Substitutions in a minibinder designed against a bacterial anti-sigma regulatory factor

The target is a bacterial anti-sigma regulatory factor (Ser/Thr protein kinase).

Target sequence: MATLTVPARIEELDAVIEFLESRIPPDFRDIAPQVRLAAEELLVNVFSYAYSGGQGEARVECRPAQLEGRDYLFFSVTDWGRPFDPFDEAPEPDLDLDAEHRPIGGLGVHLVKSVSARHEYRHHNGANIVELYFAKPE

Starting binder sequence: QLSDEEIIDLLLEKPRIVKRALEKKLAKAKKSNPKKRRKIRRVQSIYDKKRQRQLEAFGYKFPKKR

Here is the predicted structure of the unmutated complex.
Amino acid sequence: MATLTVPARIEELDAVIEFLESRIPPDFRDIAPQVRLAAEELLVNVFSYAYSGGQGEARVECRPAQLEGRDYLFFSVTDWGRPFDPFDEAPEPDLDLDAEHRPIGGLGVHLVKSVSARHEYRHHNGANIVELYFAKPE
Amino acid sequence: QLSDEEIIDLLLEKPRIVKRALEKKLAKAKKSNPKKRRKIRRVQSIYDKKRQRQLEAFGYKFPKKR
Repeated sequence: MATLTVPARIEELDAVIEFLESRIPPDFRDIAPQVRLAAEELLVNVFSYAYSGGQGEARVECRPAQLEGRDYLFFSVTDWGRPFDPFDEAPEPDLDLDAEHRPIGGLGVHLVKSVSARHEYRHHNGANIVELYFAKPE
Repeated sequence: QLSDEEIIDLLLEKPRIVKRALEKKLAKAKKSNPKKRRKIRRVQSIYDKKRQRQLEAFGYKFPKKR
């Protein structure tokens, strides 16, 4: 199966990562650390913040994909919390005097952007959906 | 695209900040509910294991413990 749904609890992190590693095809083996890094940062955010300490689920999907004739590994994380775009929630740069007081949150967004070839967020039918594409290694 | 060294630098910086925040929460919880303290320690352990695996995956060598 290309998808897994778990309770949105930090204790589920290891199970989701084990699932993810089972979905990475051999051709993408060399970027598995990057895929795992991005997945962990997104999942920690969902487990920590999506439901404000309440109950909820997280769904992940991992499968091969093709965009414009190129091979990618597709990964997504879905939650049903309040609408939240992790790529737009960073502190504003014009607050440089307060940089050390900025909320750091659980977002590893910079790492996620840096290791993926493409990232997208959408909100659809009550779901927050974050989608990543990882380029096939040479 | 970031090099492995650049990824290591970011991983070292970000978990340090989160680790400090969890240590502050634990210090506050010492005077309160033991159940809350156990929950905070479990989160610390999960975060420490995550950080260790991420750094090792990019080639970081941890200093020896004493």

All structures are models of the binder with its target, and every binding outcome is a prediction drawn from them, not a measurement.

The first mutant carries Arg42→Glu, a charge reversal in the binder's second helix. The starting design, which serves as the current lead, has no reliably modeled position on the target, so no partners can be assigned to Arg42. Predicted binding is essentially unchanged. The mutant is no more firmly placed, and the substitution is not kept.

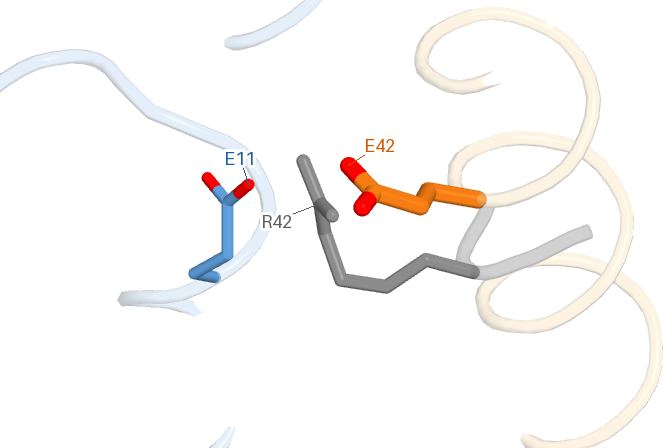
Arg42→Glu near target Glu11, with the old side chain in gray, the new one in orange and target residues in blue. Dashes in these pictures mark polar contacts in a single prediction; the description keeps to bonds found in a majority of the models.

Leu10→Glu/Arg53→Asn/Gln54→Arg alters both helices, at positions whose contacts are likewise unknown. Computed binding goes down. The complex remains uncertain, so contacts cannot explain the loss, and the starting design stays the current lead.

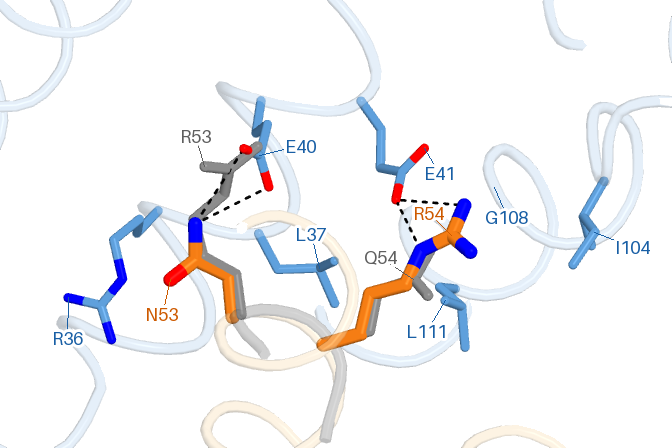
Arg53→Asn and Gln54→Arg, with target residues including Arg36, Leu37, Glu40 and Glu41.

Leu2→Trp/Ile7→Leu/Leu11→Asp replaces hydrophobic residues in the N-terminal loop and first helix, none with an established partner. This mutant is a poorer predicted binder and is set aside. Aspartate is a weak helix former and puts a charge in place of a nonpolar side chain, but without a dependable model its role is conjecture.

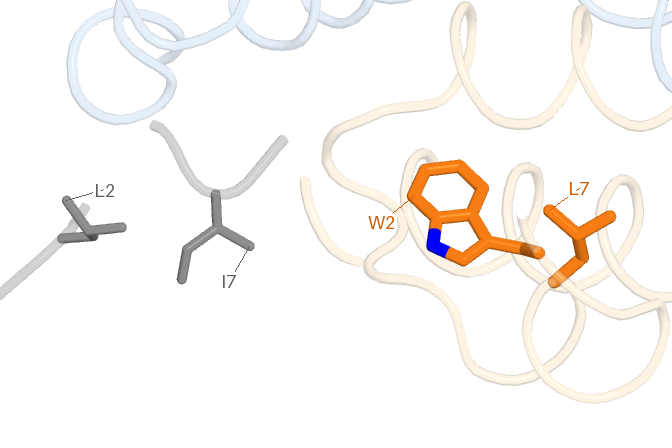
Leu2→Trp and Ile7→Leu, with no target residue close enough to be drawn.

Leu10→Phe/Lys14→Tyr/Ile46→Tyr introduces aromatic rings in both helices, again where the original contacts are undefined. The result is a predicted loss. The added bulk does not settle the binder on the target, and the current lead stands.

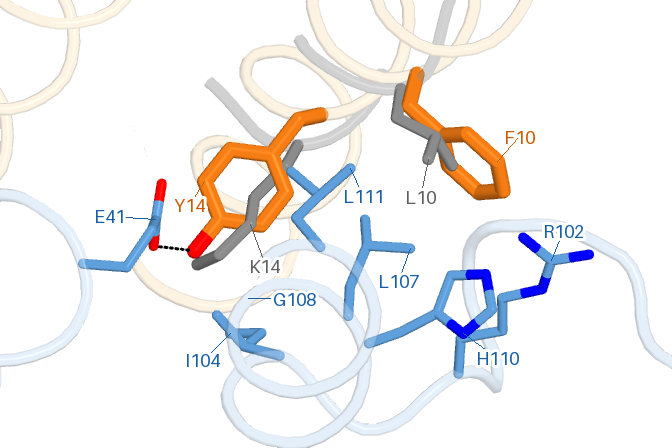
Leu10→Phe and Lys14→Tyr, with target residues including Glu41, Leu107, His110 and Leu111.

Ile7→Glu/Tyr47→Val adds a charge to the first helix and removes a ring from the second. Neither original residue has a known partner. Predicted binding is reduced. No trustworthy interface emerges to show why, and both substitutions are dropped.

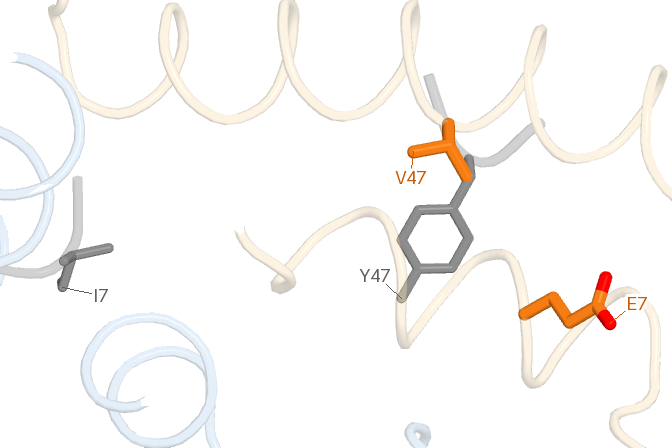
Ile7→Glu and Tyr47→Val, with no target residue close enough to be drawn.

Tyr47→Ile/Gln54→Asn shortens side chains in the second helix, also at positions without assigned contacts. Computed binding goes up, and this mutant becomes the current lead. The binder now adopts a defined position, in which Asn54 hydrogen bonds to target Glu40 and Ile47 has no persistent contact. The shorter amide may hold its donor group at a suitable distance from the carboxylate, although the effects of the two substitutions cannot be separated.

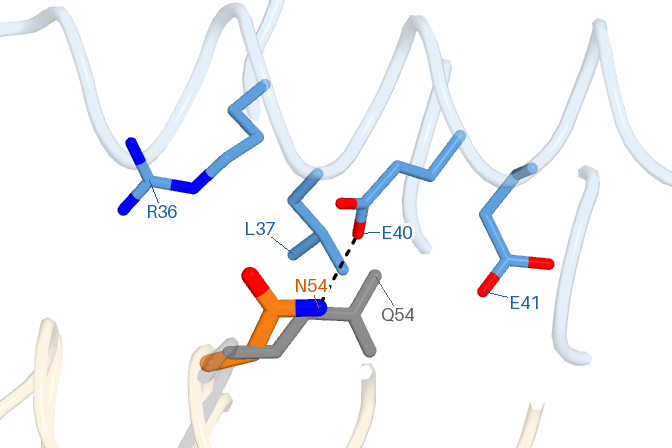
Gln54→Asn, with target Arg36, Leu37, Glu40 and Glu41.

In Arg42→Lys/Arg53→Ser/Asn54→Glu, the outgoing Arg42 lies against target Glu11 and forms a salt bridge with it, Arg53 sits near the like-charged target Arg36, and Asn54 bonds to target Glu40. A large predicted loss follows, and the mutant is discarded. Its placement is no longer reliable. Glu54 would set one carboxylate against another and lysine may pair less well with Glu11, which together could outweigh any relief of repulsion at Arg36.

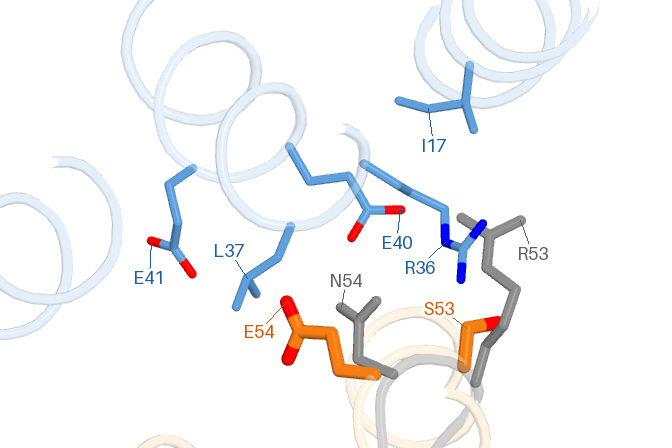
Arg53→Ser and Asn54→Glu, with target residues including Arg36, Leu37, Glu40 and Glu41.

Asp4→Glu lengthens an acidic side chain early in the first helix that has no lasting contact with the target. Predicted binding stays about level. Glu4 also finds no steady partner, which probably explains the indifference, and the current lead keeps Asp4.

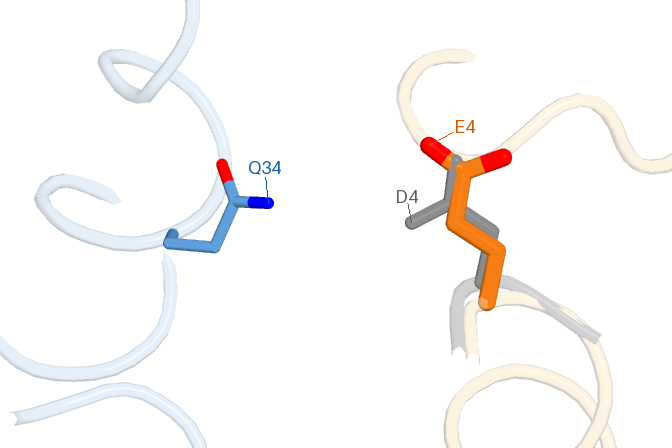
Asp4→Glu, with target Gln34.

Lys14→Asp/Lys50→Pro/Phe58→Ala replaces residues that all touch the target. Lys14 forms a salt bridge with target Glu41 and rests on Leu107, Lys50 contacts target Leu13 and pairs with Glu40, and Phe58 covers target Pro33, Gln34 and Leu37. Predicted binding is reduced, so none of the substitutions is retained. The model loses its defined arrangement. Proline may disrupt the second helix and alanine cannot cover the same surface as a phenyl ring, but the individual costs are unresolved.

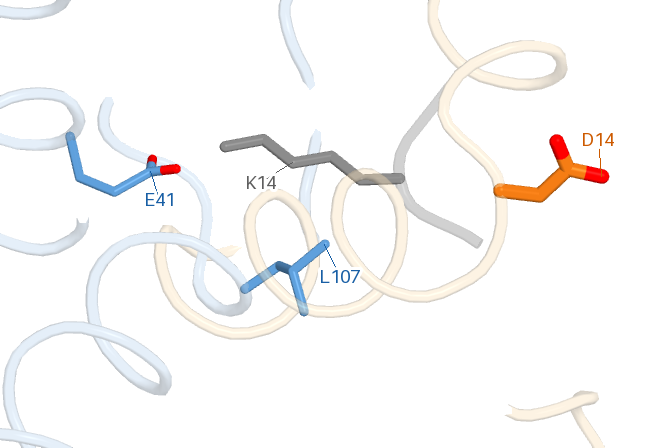
Lys14→Asp, with target Glu41 and Leu107.

Lys14→Glu/Val43→Thr/Lys50→Met changes the same lysines, the partners of target Glu41 and Glu40, along with a valine that only grazes target Ile10. This mutant is a better predicted binder and takes over as the current lead. Glu14 keeps the contact with target Leu107, Thr43 settles against target Ile10, and Met50 lies across target Glu40 and Val44. Nonpolar packing, for which the flexible methionine is well suited, may more than repay the lost salt bridges, though no single substitution can be credited.

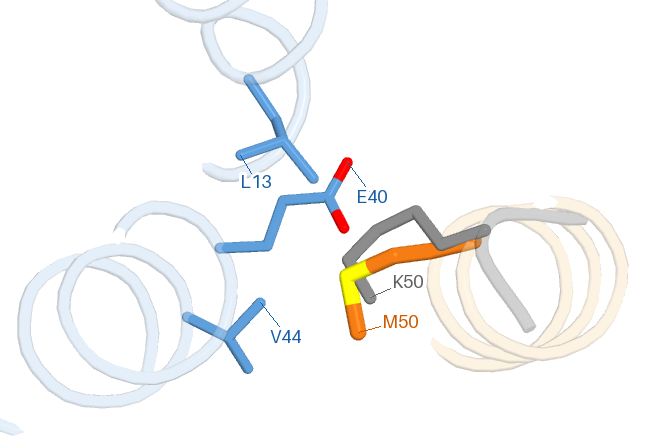
Lys50→Met, with target Leu13, Glu40 and Val44.

Leu10→Phe/Ile47→Arg/Phe58→Leu acts on residues that, in the current lead, touch target Leu111, Val44 and the Pro33, Gln34 and Leu37 patch, respectively. Computed binding goes down, and the current lead is retained. The binder shifts on the target. Phe10 reaches Leu107 and His110 as well as Leu111, and Arg47 adds a salt bridge to Glu41 while still touching Val44, but Leu58 holds only Pro33. The new contacts may not compensate for the shift and the thinner coverage at position 58.

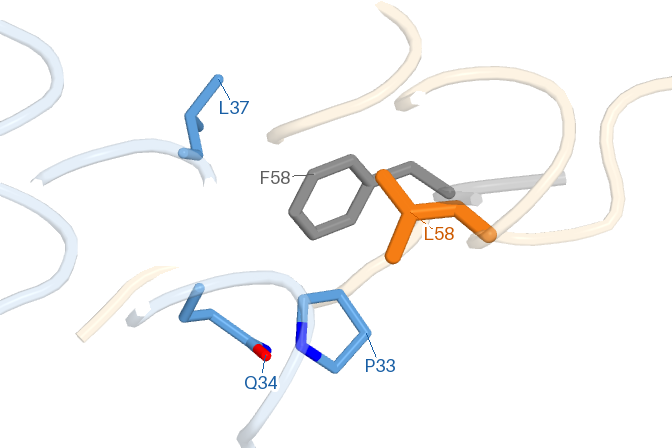
Phe58→Leu, with target Pro33, Gln34 and Leu37.

Lys39→Gln removes a charge from a second-helix residue with no consistent target contact. Predicted binding is about the same. Gln39 gains a hydrogen bond to target Glu11, but such a bond may be worth little where water competes for it, and the substitution is not carried forward.

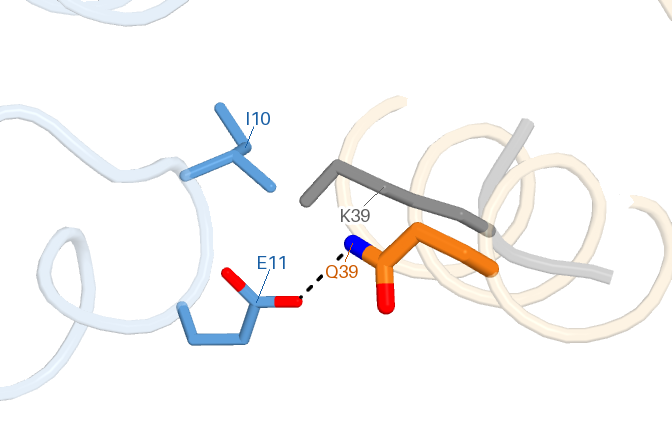
Lys39→Gln, with target Ile10 and Glu11.

Phe58→Met exchanges the ring lying on target Pro33, Gln34 and Leu37 for a flexible chain. Computed binding falls sharply, and Phe58 stays. The mutant cannot be placed with confidence. Because this is a lone substitution, it suggests that the patch needs a broad, rigid ring and not just hydrophobicity, in keeping with the losses in the mutants containing Ala58 or Leu58.

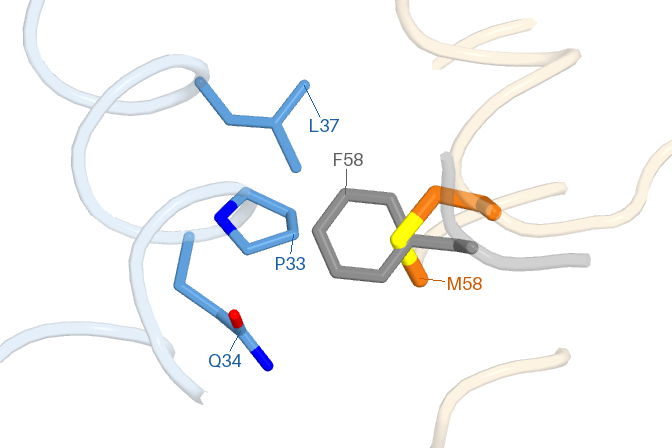
Phe58→Met, with target Pro33, Gln34 and Leu37.

Lys49→Arg preserves the positive charge at a second-helix position that does not steadily engage the target. There is no appreciable change in predicted binding. Arg49 is equally free of contacts, so the choice of basic side chain seems to matter little, and Lys49 remains.

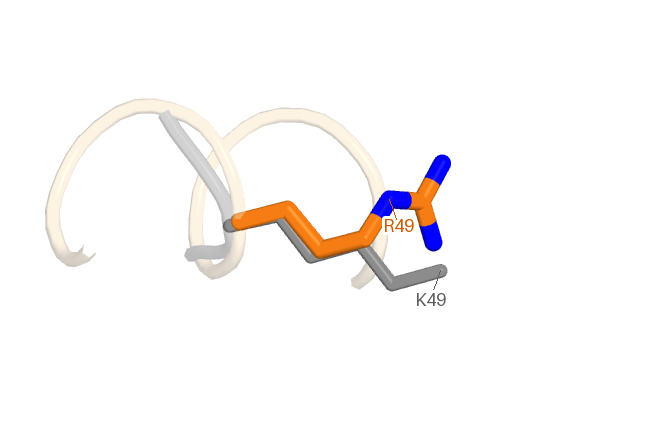
Lys49→Arg, with no target residue close enough to be drawn.

Met50→Pro replaces the side chain that spans target Glu40 and Val44. The mutant is a much poorer predicted binder and is rejected. As with the earlier Pro50 mutant, no dependable arrangement is found. Proline lacks both the reach of methionine and a backbone amide hydrogen, so it probably removes packing and distorts the helix at once.

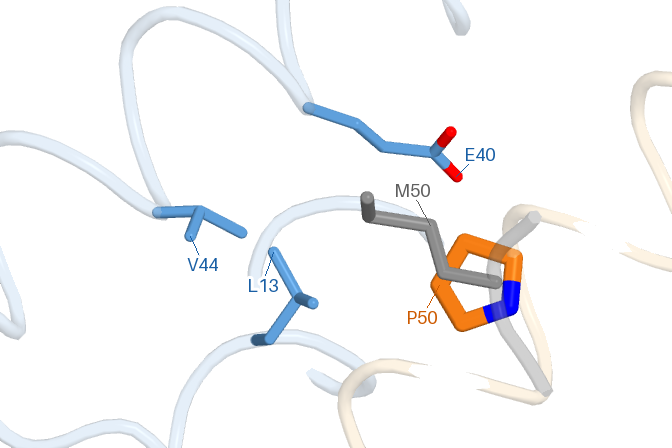
Met50→Pro, with target Leu13, Glu40 and Val44.

Pro15→Ser changes a first-helix residue with no sustained target contact. The result is a large predicted gain, and this mutant becomes the current lead. Ser15 makes no steady contact either, but binder Glu13 now rests on target Leu107 and binder Arg51 forms a salt bridge with target Glu41. The effect appears indirect: restoring the backbone amide hydrogen may regularize the first helix and let both helices seat better.

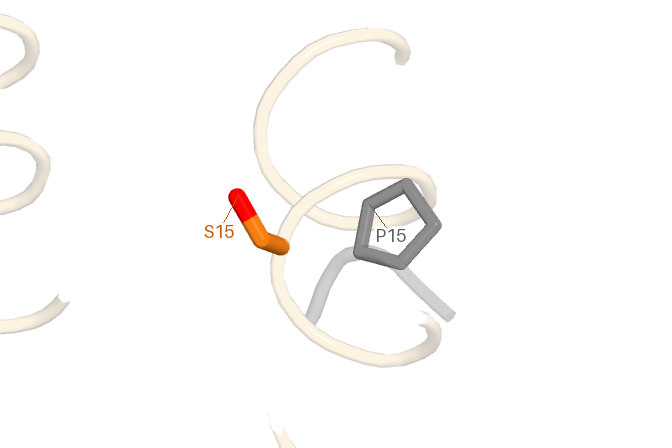
Pro15→Ser, with no target residue close enough to be drawn.

The best design overall carries Lys14→Glu/Pro15→Ser/Val43→Thr/Tyr47→Ile/Lys50→Met/Gln54→Asn. Its predicted binding is greatly improved over the start, and its interface is modeled with confidence.

Final binder sequence: QLSDEEIIDLLLEESRIVKRALEKKLAKAKKSNPKKRRKIRRTQSIIDKMRQRNLEAFGYKFPKKR

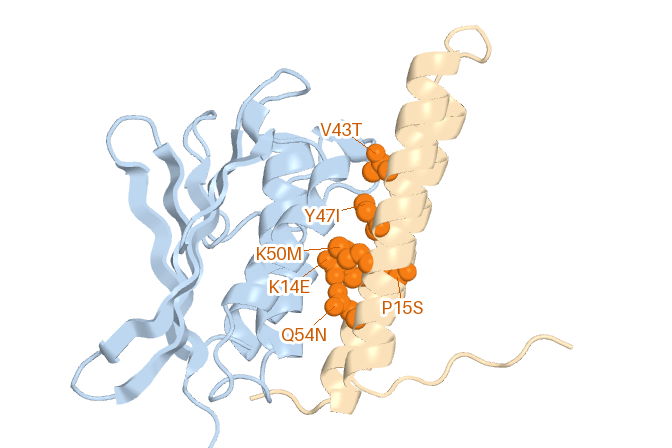
The whole final complex, with the target in pale blue, the binder in pale orange and side chains that differ from the start as orange spheres.

For this target, the predictions favor two unbroken helices that combine nonpolar packing with polar partners for the target's glutamates. On the first helix, aliphatic Ile7, Leu10 and Leu11 gather on target Leu111, with Leu10 also reaching His110, while Glu13 and Glu14 lay their side chains on target Leu107. At the edges, binder Leu2 touches target Ser114 and binder Lys28 pairs with target Asp98.

On the second helix, the models favor an aromatic ring at position 58 over target Pro33, Gln34 and Leu37, a long nonpolar chain such as Met50 across target Leu13, Glu40 and Val44, and an aliphatic Ile46 against target Ile10 and Glu11. A short neutral amide at position 54 bonds to target Arg36 and Glu40, and Arg42 and Arg51 supply positive charges for target Glu11 and Glu41. Of these side chains, only Phe58 and Met50 are tested singly within a defined interface.

The predictions argue against proline at positions 15 and 50, nonaromatic replacements for Phe58 and, less certainly, an acid at position 54. Like charges remain between binder Glu14 and target Glu41 and between binder Arg53 and target Arg36, so they appear tolerable, and any benefit from removing them is unestablished.